# Designing an antibody against a DUF6894 domain

The target is a bacterial DUF6894 domain-containing protein, possibly just one domain of it. Its binding site spans strands, loops and a helical face, mixing hydrophobic side chains with many charged ones.

Target sequence: MPIFFIHSRRGGEIVRDVEGQELPGLEAAQAAATATVRELLADEIKHAKGPTLEAMIIADENGKELMTVRAKDILPEPLK

Starting antibody Fv: VH: EVQLVESGGGLVKPGGSLKLSCAASGFTFGKYGMSWVRQTPEKRLEWVAMIRRDGGTTYYPDSVKGRFTISRDNAKNTLYLQMSSLRSEDTAMYYCARVHSYRGFDYWGQGTLVTVSA VL: DIQMTQSPASQSASLGESVTITCLASQTIDLSLAWYQQKPGKSPQLLIYAASMLRDGVPSRFSGSGSGTKFSFKISSLQAEDFVSYYCQQYWSPFTTFGGGTKLEIK

Modelled complex:
């Protein structure tokens, strides 16, 4: 299975995913990124400090960016 | 509750070998990378090994490369560090730590002491 | 190798005061920086990740800021339990490195 790296972006800056995940394809990587957005946003709502999560960036093992999952597209309308 | 419990430390002579273990509980072990970090008598924290969640990729600093081997048994929820050709500068408290891709090392064990002395 | 230069190595302060600890990275690490607290006889404990995000359960008097190469950690209104050691860590690379540490002592 291919390896995907799902980085996070906040305030235009990156927190790198150095671990990566073996996933069957880009659709699975998008689902993993969506789940990660929900997890990170839940914690961040409680603390409300620093730049908020903007997006997850899905890359391959060579660092090529394949897709961007925006956090605002995952949030329910009342929380945007 | 996440718990990491190291064992296997002790006194060993220079040139000797020692194998450390870290028993993990309270989380799905195979979903996380793991790391060993040592703390010297001078209180410096030095990373010594990292292993991906599937056990397929390992990383070492030059100071231990070729002497230390990190491994894991996901069926037993156990992380290992095989140390060989030990030197006095390897004397430290050795911690295992859980690697979180976005939060750094979010859980640490209590440590196990390794003393390398003639 | 990414070198982390942490300062000061030690700091004295009184209860209720504020202190700031600095870490400098030898190259950009964007936001991949964590801060740890270590009490005597205990392992390090994660306080702050992604430079500024408090871990759940960490008191709001702790804060972090910065990105790229310069990072700050601040404790406001110091409590007795805060007079312990603190470390920064870059986790931009799988070859992670720690700052040299800061021991905070009561004046």
């Amino acid at each position: 299975m291919p390896i995907f790296f799902i980085h996070s972006r906040r305030g235009g800056e990156i927190v790198r995913d150095v671990e990566g995940q073996e996933l069957p394809g880009l659709e699975a990587a998008q689902a993993a990124a969506t789940a990660t957005v929900r997890e990170l946003l839940a914690d961040e709502i409680k603390h409300a400090k620093g730049p908020t999560l903007e997006a997850m960036i899905i890359a391959d093992e060579n660092g090529k960016e394949l897709m961007t999952v925006r956090a605002k597209d995952i949030l329910p309308e009342p929380l945007k | 509750e996440v718990q990491l419990v190291e064992s296997g430390g002790g006194l060993v002579k220079p040139g000797g070998s020692l194998k450390l273990s870290c028993a993990a509980s309270g989380f799905t072990f195979g979903k996380y990378g793991m790391s060993w970090v040592r703390q010297t008598p001078e209180k410096r924290l030095e990373w010594v090994a990292m292993i991906r969640r599937d056990g397929g990729t390992t990383y070492y600093p030059d100071s231990v490369k070729g002497r230390f081997t990190i491994s894991r048994d996901n069926a037993k929820n156990t992380l290992y560090l095989q140390m060989s050709s030990l030197r006095s500068e390897d004397t430290a408290m050795y911690y295992c730590a859980r690697v979180h891709s976005y939060r750094g090392f979010d859980y640490w064990g209590q440590g196990t002491l390794v003393t390398v002395s003639a | 190798d990414i070198q982390m230069t942490q300062s000061p190595a030690s700091q004295s302060a009184s209860l209720g005061e504020s202190v700031t600890i600095t870490c400098l990275a030898s190259q950009t690490i964007d936001l991949s920086l964590a801060w740890y607290q270590q009490k005597p006889g205990k392992s390090p404990q994660l306080l702050i990740y992604a430079a500024s995000m408090l871990r759940d359960g960490v008191p709001s008097r702790f804060s972090g800021s910065g990105s790229g190469t310069k990072f700050s950690f601040k404790i406001s209104s110091l409590q007795a339990e805060d007079f312990v050691s603190y470390y920064c860590q870059q986790y931009w690379s799988p070859f992670t490195t720690f700052g040299g540490g800061t021991k905070l002592e009561i004046k």

All structures and binding effects here are computed, not measured. Numbering is sequential along each chain. Antibody residues are marked heavy or light, and unmarked residues belong to the target. Each variant is compared with the working design, the best so far.

## 1. Heavy F105L and light D30Q

Problem: Are these mutations likely to strengthen binding?

Solution: Yes, likely by a lot, and both are kept. In CDR-L1, light D30 sits near the like-charged E13. Glutamine preserves the hydrogen bond to the I14 backbone and plausibly relieves that repulsion. Heavy 105 makes no steady target contact either way, though its share of the gain cannot be separated.

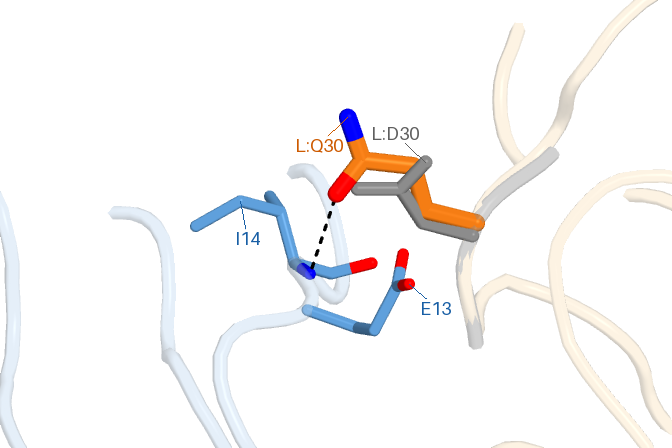
Light D30Q beside E13 and I14, with the old side chain gray, the new one orange and target residues blue. These views use one predicted model apiece and draw its polar contacts as dashes; a bond that most other predictions lack is treated as absent in the text.

## 2. Heavy Y102F

Problem: Is this variant a predicted improvement or a regression?

Solution: A regression. In CDR-H3, the tyrosine hydrogen-bonds to the I6 backbone and nestles among I6, S8, T36, L40 and M56. Phenylalanine retains only T36 and L40, suggesting that the hydroxyl anchors the ring.

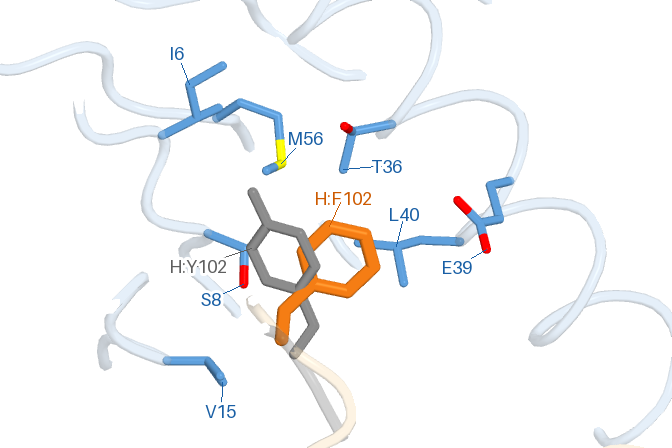
Heavy Y102F near I6, S8, T36, L40 and M56.

## 3. Light L31D

Problem: Is this variant expected to improve on the working design?

Solution: No, it is a large step backward. The CDR-L1 leucine rests against R10 and E13 and pairs backbone to backbone with I14. The variant cannot be placed reliably, so its contacts are unknown, but a short acid near E13 may be unwelcome.

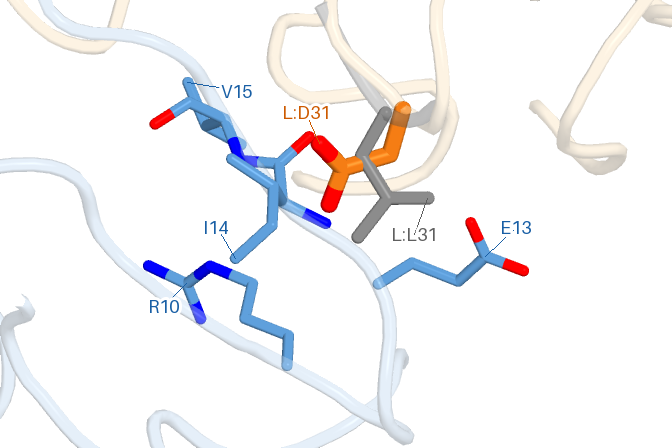
Light L31D laid onto the earlier design's pose, near R10, E13 and I14.

## 4. Heavy R103P and light F95S

Problem: Would these mutations help or hurt the modelled interaction?

Solution: Hurt. Proline in CDR-H3 trades a salt bridge with D43 for contact with V15, and neighbouring heavy Y102 loses its bond to I6. Either loss could matter, as could light F95S, although that position has no steady target contact.

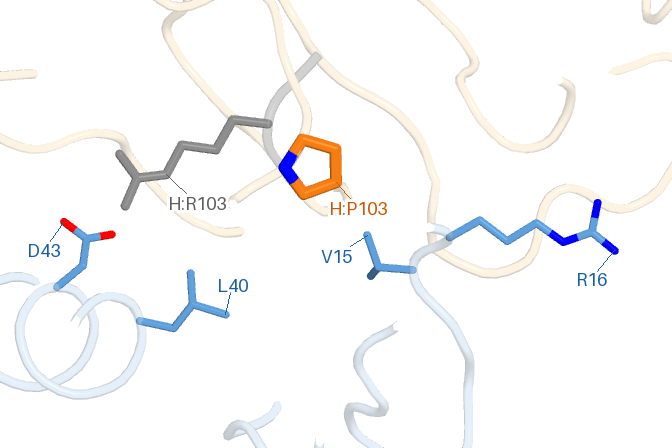
Heavy R103P near V15, L40 and D43.

## 5. Light Q30Y and light Y91I

Problem: Does this variant retain less predicted affinity?

Solution: Yes, far less. Tyrosine at light 30 only grazes E13 and I14, giving up the hydrogen bond. In CDR-L3, isoleucine loses the ring's contact with V15 and just brushes V18. Both changes may contribute.

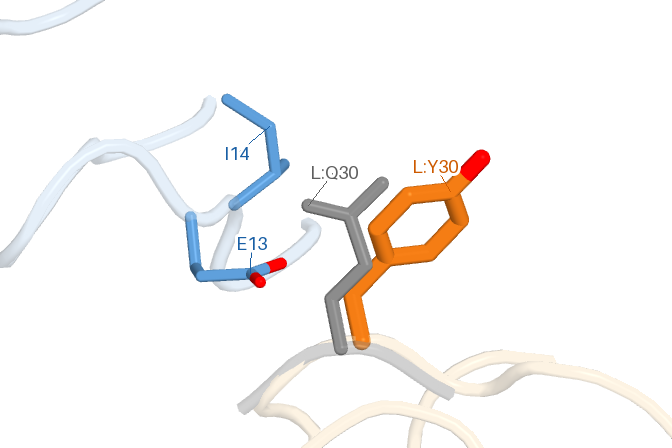
Light Q30Y beside E13 and I14.

## 6. Light L31Y

Problem: How does this mutation affect computed binding?

Solution: It impairs it greatly. Tyrosine keeps the leucine's contacts and also reaches P51, so the contacts leave the drop unexplained. The ring may be too bulky here.

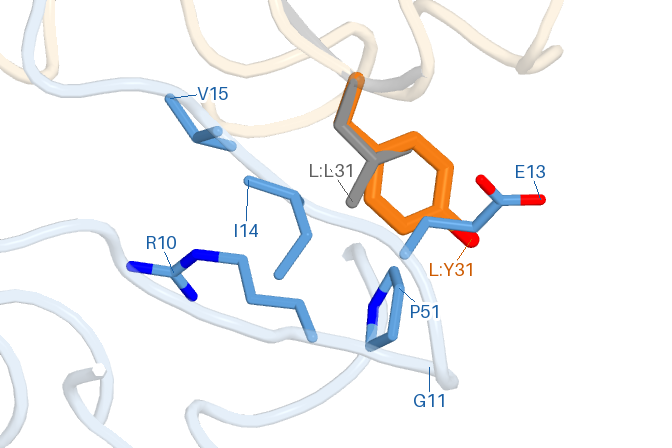
Light L31Y near R10, E13, I14 and P51.

## 7. Heavy Y102T and light Q30K

Problem: Are these mutations likely to strengthen binding?

Solution: No, they probably weaken it greatly. Threonine seems too short for the tyrosine's niche, skimming its walls and losing the bond to I6. Lysine still touches I14 but no longer bonds to its backbone. The blame cannot be divided.

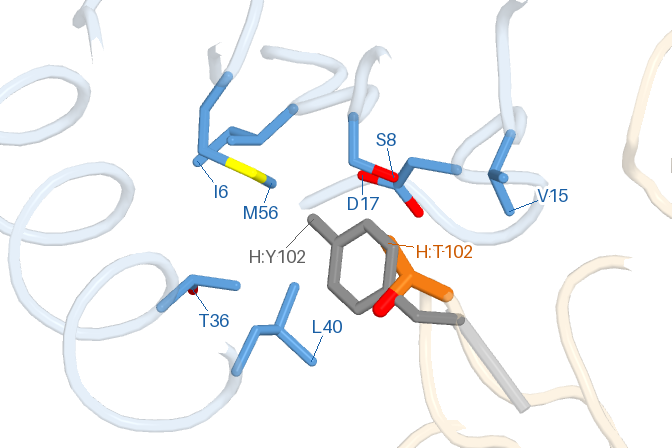
Heavy Y102T near I6, S8, L40 and M56.

## 8. Light Q30S

Problem: Is this variant a predicted improvement or a regression?

Solution: A regression. Serine keeps glutamine's contacts with I14 and adds a hydrogen bond to E13. The contacts offer no explanation, and an extra bond evidently guarantees nothing.

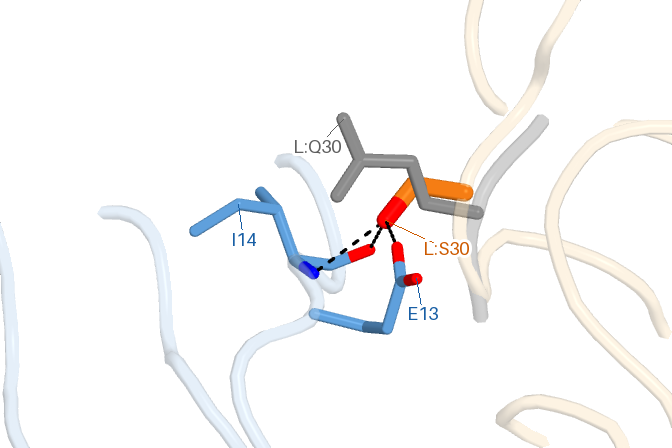
Light Q30S beside E13 and I14.

## 9. Light Q30F and light D56S

Problem: Is this variant expected to improve on the working design?

Solution: No, it is a large step backward. Phenylalanine, like tyrosine earlier, loses the bond to I14 and makes only glancing contact. In CDR-L2, serine settles against H47, which the aspartate merely brushes. The lost bond is a plausible cause, though neither mutation is tested alone.

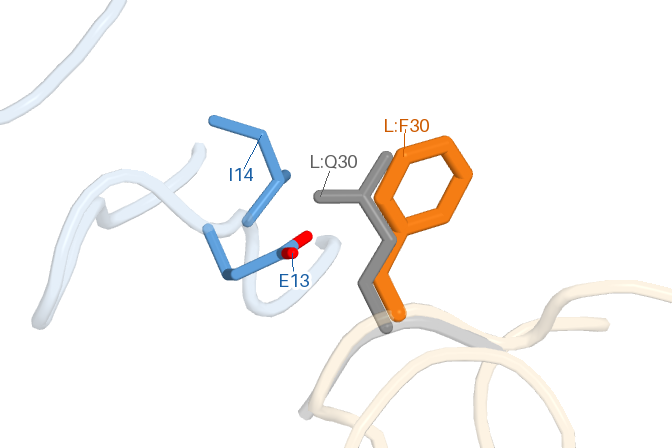
Light Q30F beside E13 and I14.

## 10. Light A50E and light D56E

Problem: Would these mutations help or hurt the modelled interaction?

Solution: Hurt, badly. Light A50 in CDR-L2 lies loosely by R10 and V15, and glutamate forms a salt bridge with the first and presses against the second. Light 56 stays peripheral. The contacts do not account for the result, though burying a charge beside valine may be costly.

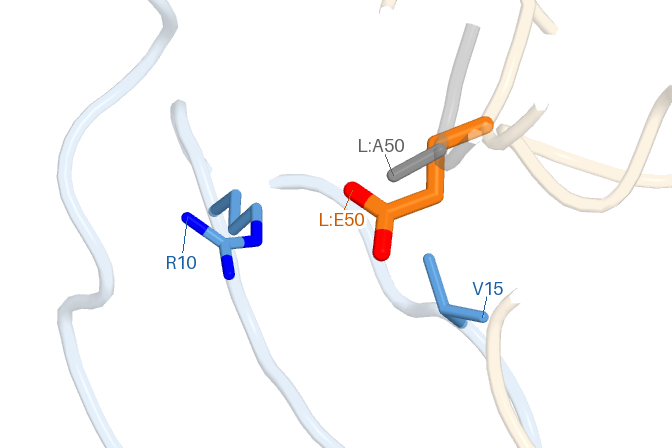
Light A50E beside R10 and V15.

## 11. Heavy R53N and light Y91W

Problem: Does this variant retain less predicted affinity?

Solution: Yes, less. In CDR-H2, asparagine gives up the arginine's salt bridge and backbone hydrogen bond with E19, along with its Q21 contact. Tryptophan at light 91 lies against V18 instead of V15. Losing hold of E19 may be the main cost, but the effects are entangled.

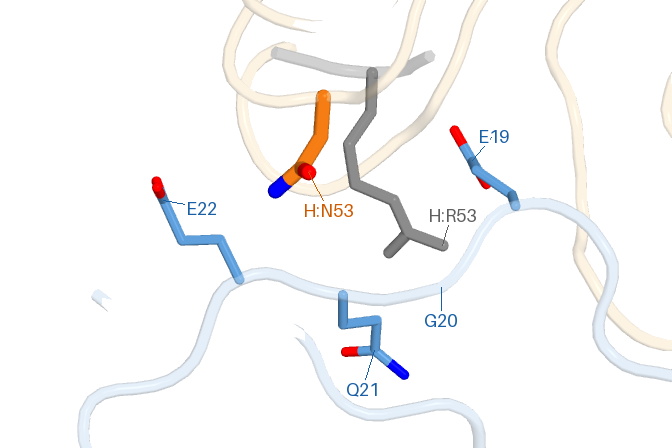
Heavy R53N near E19, Q21 and E22.

## 12. Heavy Y102H and light I29L

Problem: How do these mutations affect computed binding?

Solution: They improve it, and both are kept. Histidine preserves the bond to the I6 backbone, adds one to S8, and fits against H7, T36, L40 and M56. Nearby heavy H100 gains a bond to E39. A compact polar ring seems to suit this partly polar niche. Light 29 only grazes I14 before and after, but could contribute indirectly.

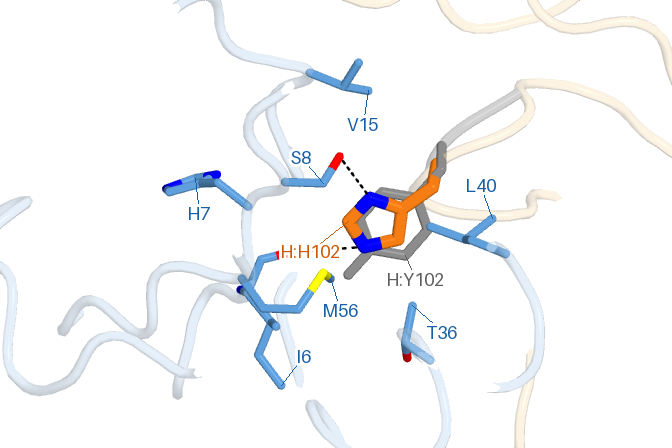
Heavy Y102H among I6, H7, S8, T36, L40 and M56.

## 13. Light L31E

Problem: Is this mutation likely to strengthen binding?

Solution: No, it probably weakens it greatly. The backbone pairing with I14 survives, but the R10 contact goes and an acid now lies against E13. The bonds from heavy S101 to D17 and heavy H102 to S8 also disappear. Alongside the aspartate and tyrosine results, this suggests a need for a medium-sized nonpolar side chain.

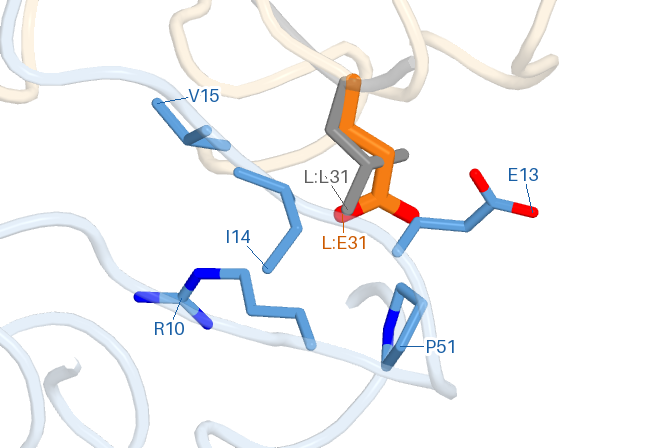
Light L31E near R10, E13 and I14.

## 14. Light M53Q

Problem: Is this variant a predicted improvement or a regression?

Solution: An improvement, and it is kept. In CDR-L2, methionine lies against R10, E44 and G50. Glutamine keeps R10 and E44 and hydrogen-bonds to the backbone at K49 and P51, while light Y49 switches its bond from D43 to E44. The amide probably helps by offering similar reach with a polar tip.

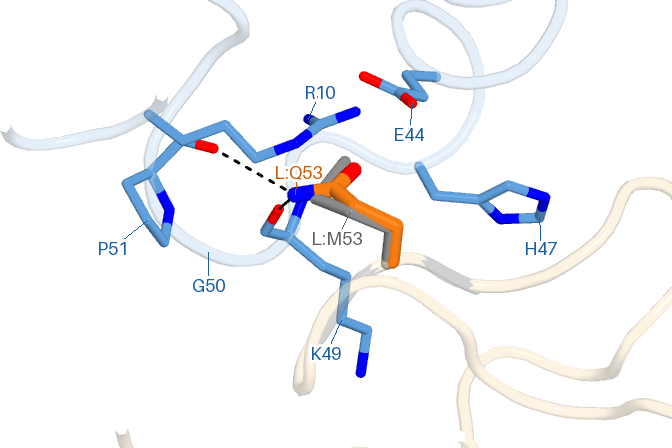
Light M53Q near R10, E44, K49 and P51.

## 15. Heavy V99T and heavy H102Y

Problem: Is this variant expected to improve on the working design?

Solution: No, it is a step backward. The restored tyrosine bonds to I6 but loses the hydrogen bond to S8. Heavy 99, also in CDR-H3, goes from brushing E19 to no steady contact. This fits a preference for histidine, although the second mutation prevents a clean comparison.

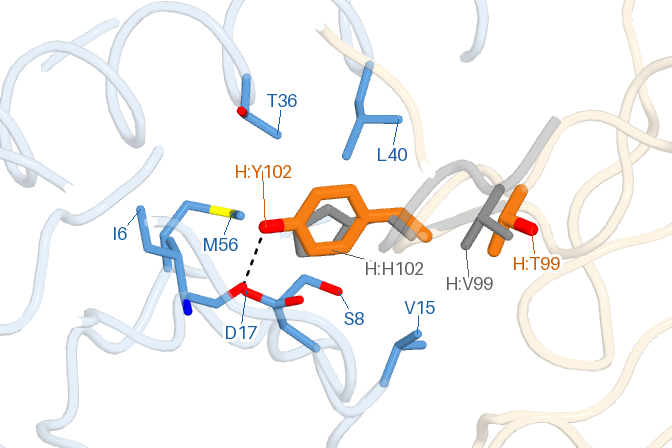
Heavy H102Y and heavy V99T, with I6, S8, D17, T36, L40 and M56.

## 16. Heavy D54E

Problem: Would this mutation help or hurt the modelled interaction?

Solution: Neither, really, so the working design stands. The longer CDR-H2 acid touches E22 and bonds to its backbone, but the like charges remain close, perhaps cancelling the gain.

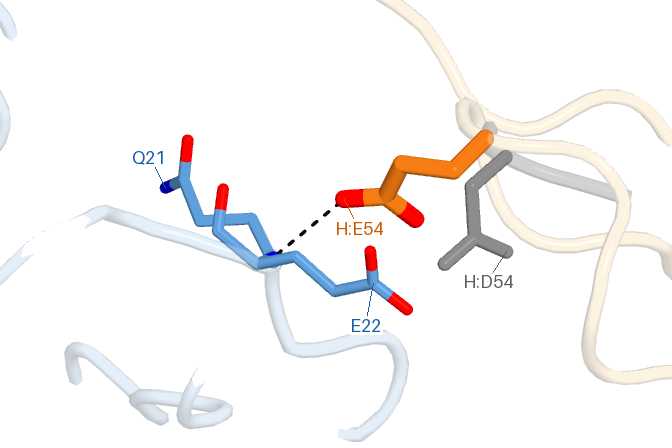
Heavy D54E beside Q21 and E22.

## What the target wants from a binder

The best design carries heavy Y102H and F105L with light I29L, D30Q and M53Q. It is predicted to bind far better than the start, with a confidently modelled interface.

Final sequence: VH: EVQLVESGGGLVKPGGSLKLSCAASGFTFGKYGMSWVRQTPEKRLEWVAMIRRDGGTTYYPDSVKGRFTISRDNAKNTLYLQMSSLRSEDTAMYYCARVHSHRGLDYWGQGTLVTVSA VL: DIQMTQSPASQSASLGESVTITCLASQTLQLSLAWYQQKPGKSPQLLIYAASQLRDGVPSRFSGSGSGTKFSFKISSLQAEDFVSYYCQQYWSPFTTFGGGTKLEIK

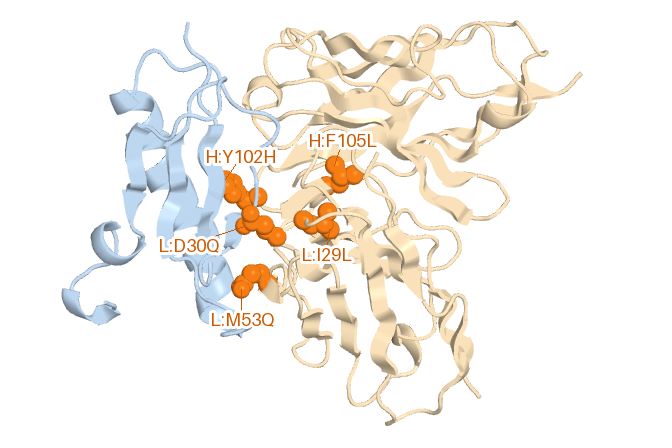
The final complex, with the target pale blue, the binder pale orange and side chains that differ from the start as orange spheres.

The predictions favor a ring that can hydrogen-bond at heavy 102, apparently histidine above tyrosine, reaching I6 and S8. They favor neutral glutamines at light 30 and 53, both bonding to target backbone, and leucine at light 31 against R10 and E13.

They also support keeping arginine at heavy 53 for E19 and at heavy 103 for E39 and D43, and tyrosine at light 91 against V15, though these are only changed in pairs. Heavy R52 and S101 and light S32 and W92 hold the stretch from R16 to E19, with no alternatives tested.

The predictions disfavor acids or aromatic rings at light 30 and 31, serine at light 30, and phenylalanine at heavy 102. Paired mutations also caution against lysine at light 30, threonine at heavy 102 and glutamate at light 50, even though the last forms a salt bridge.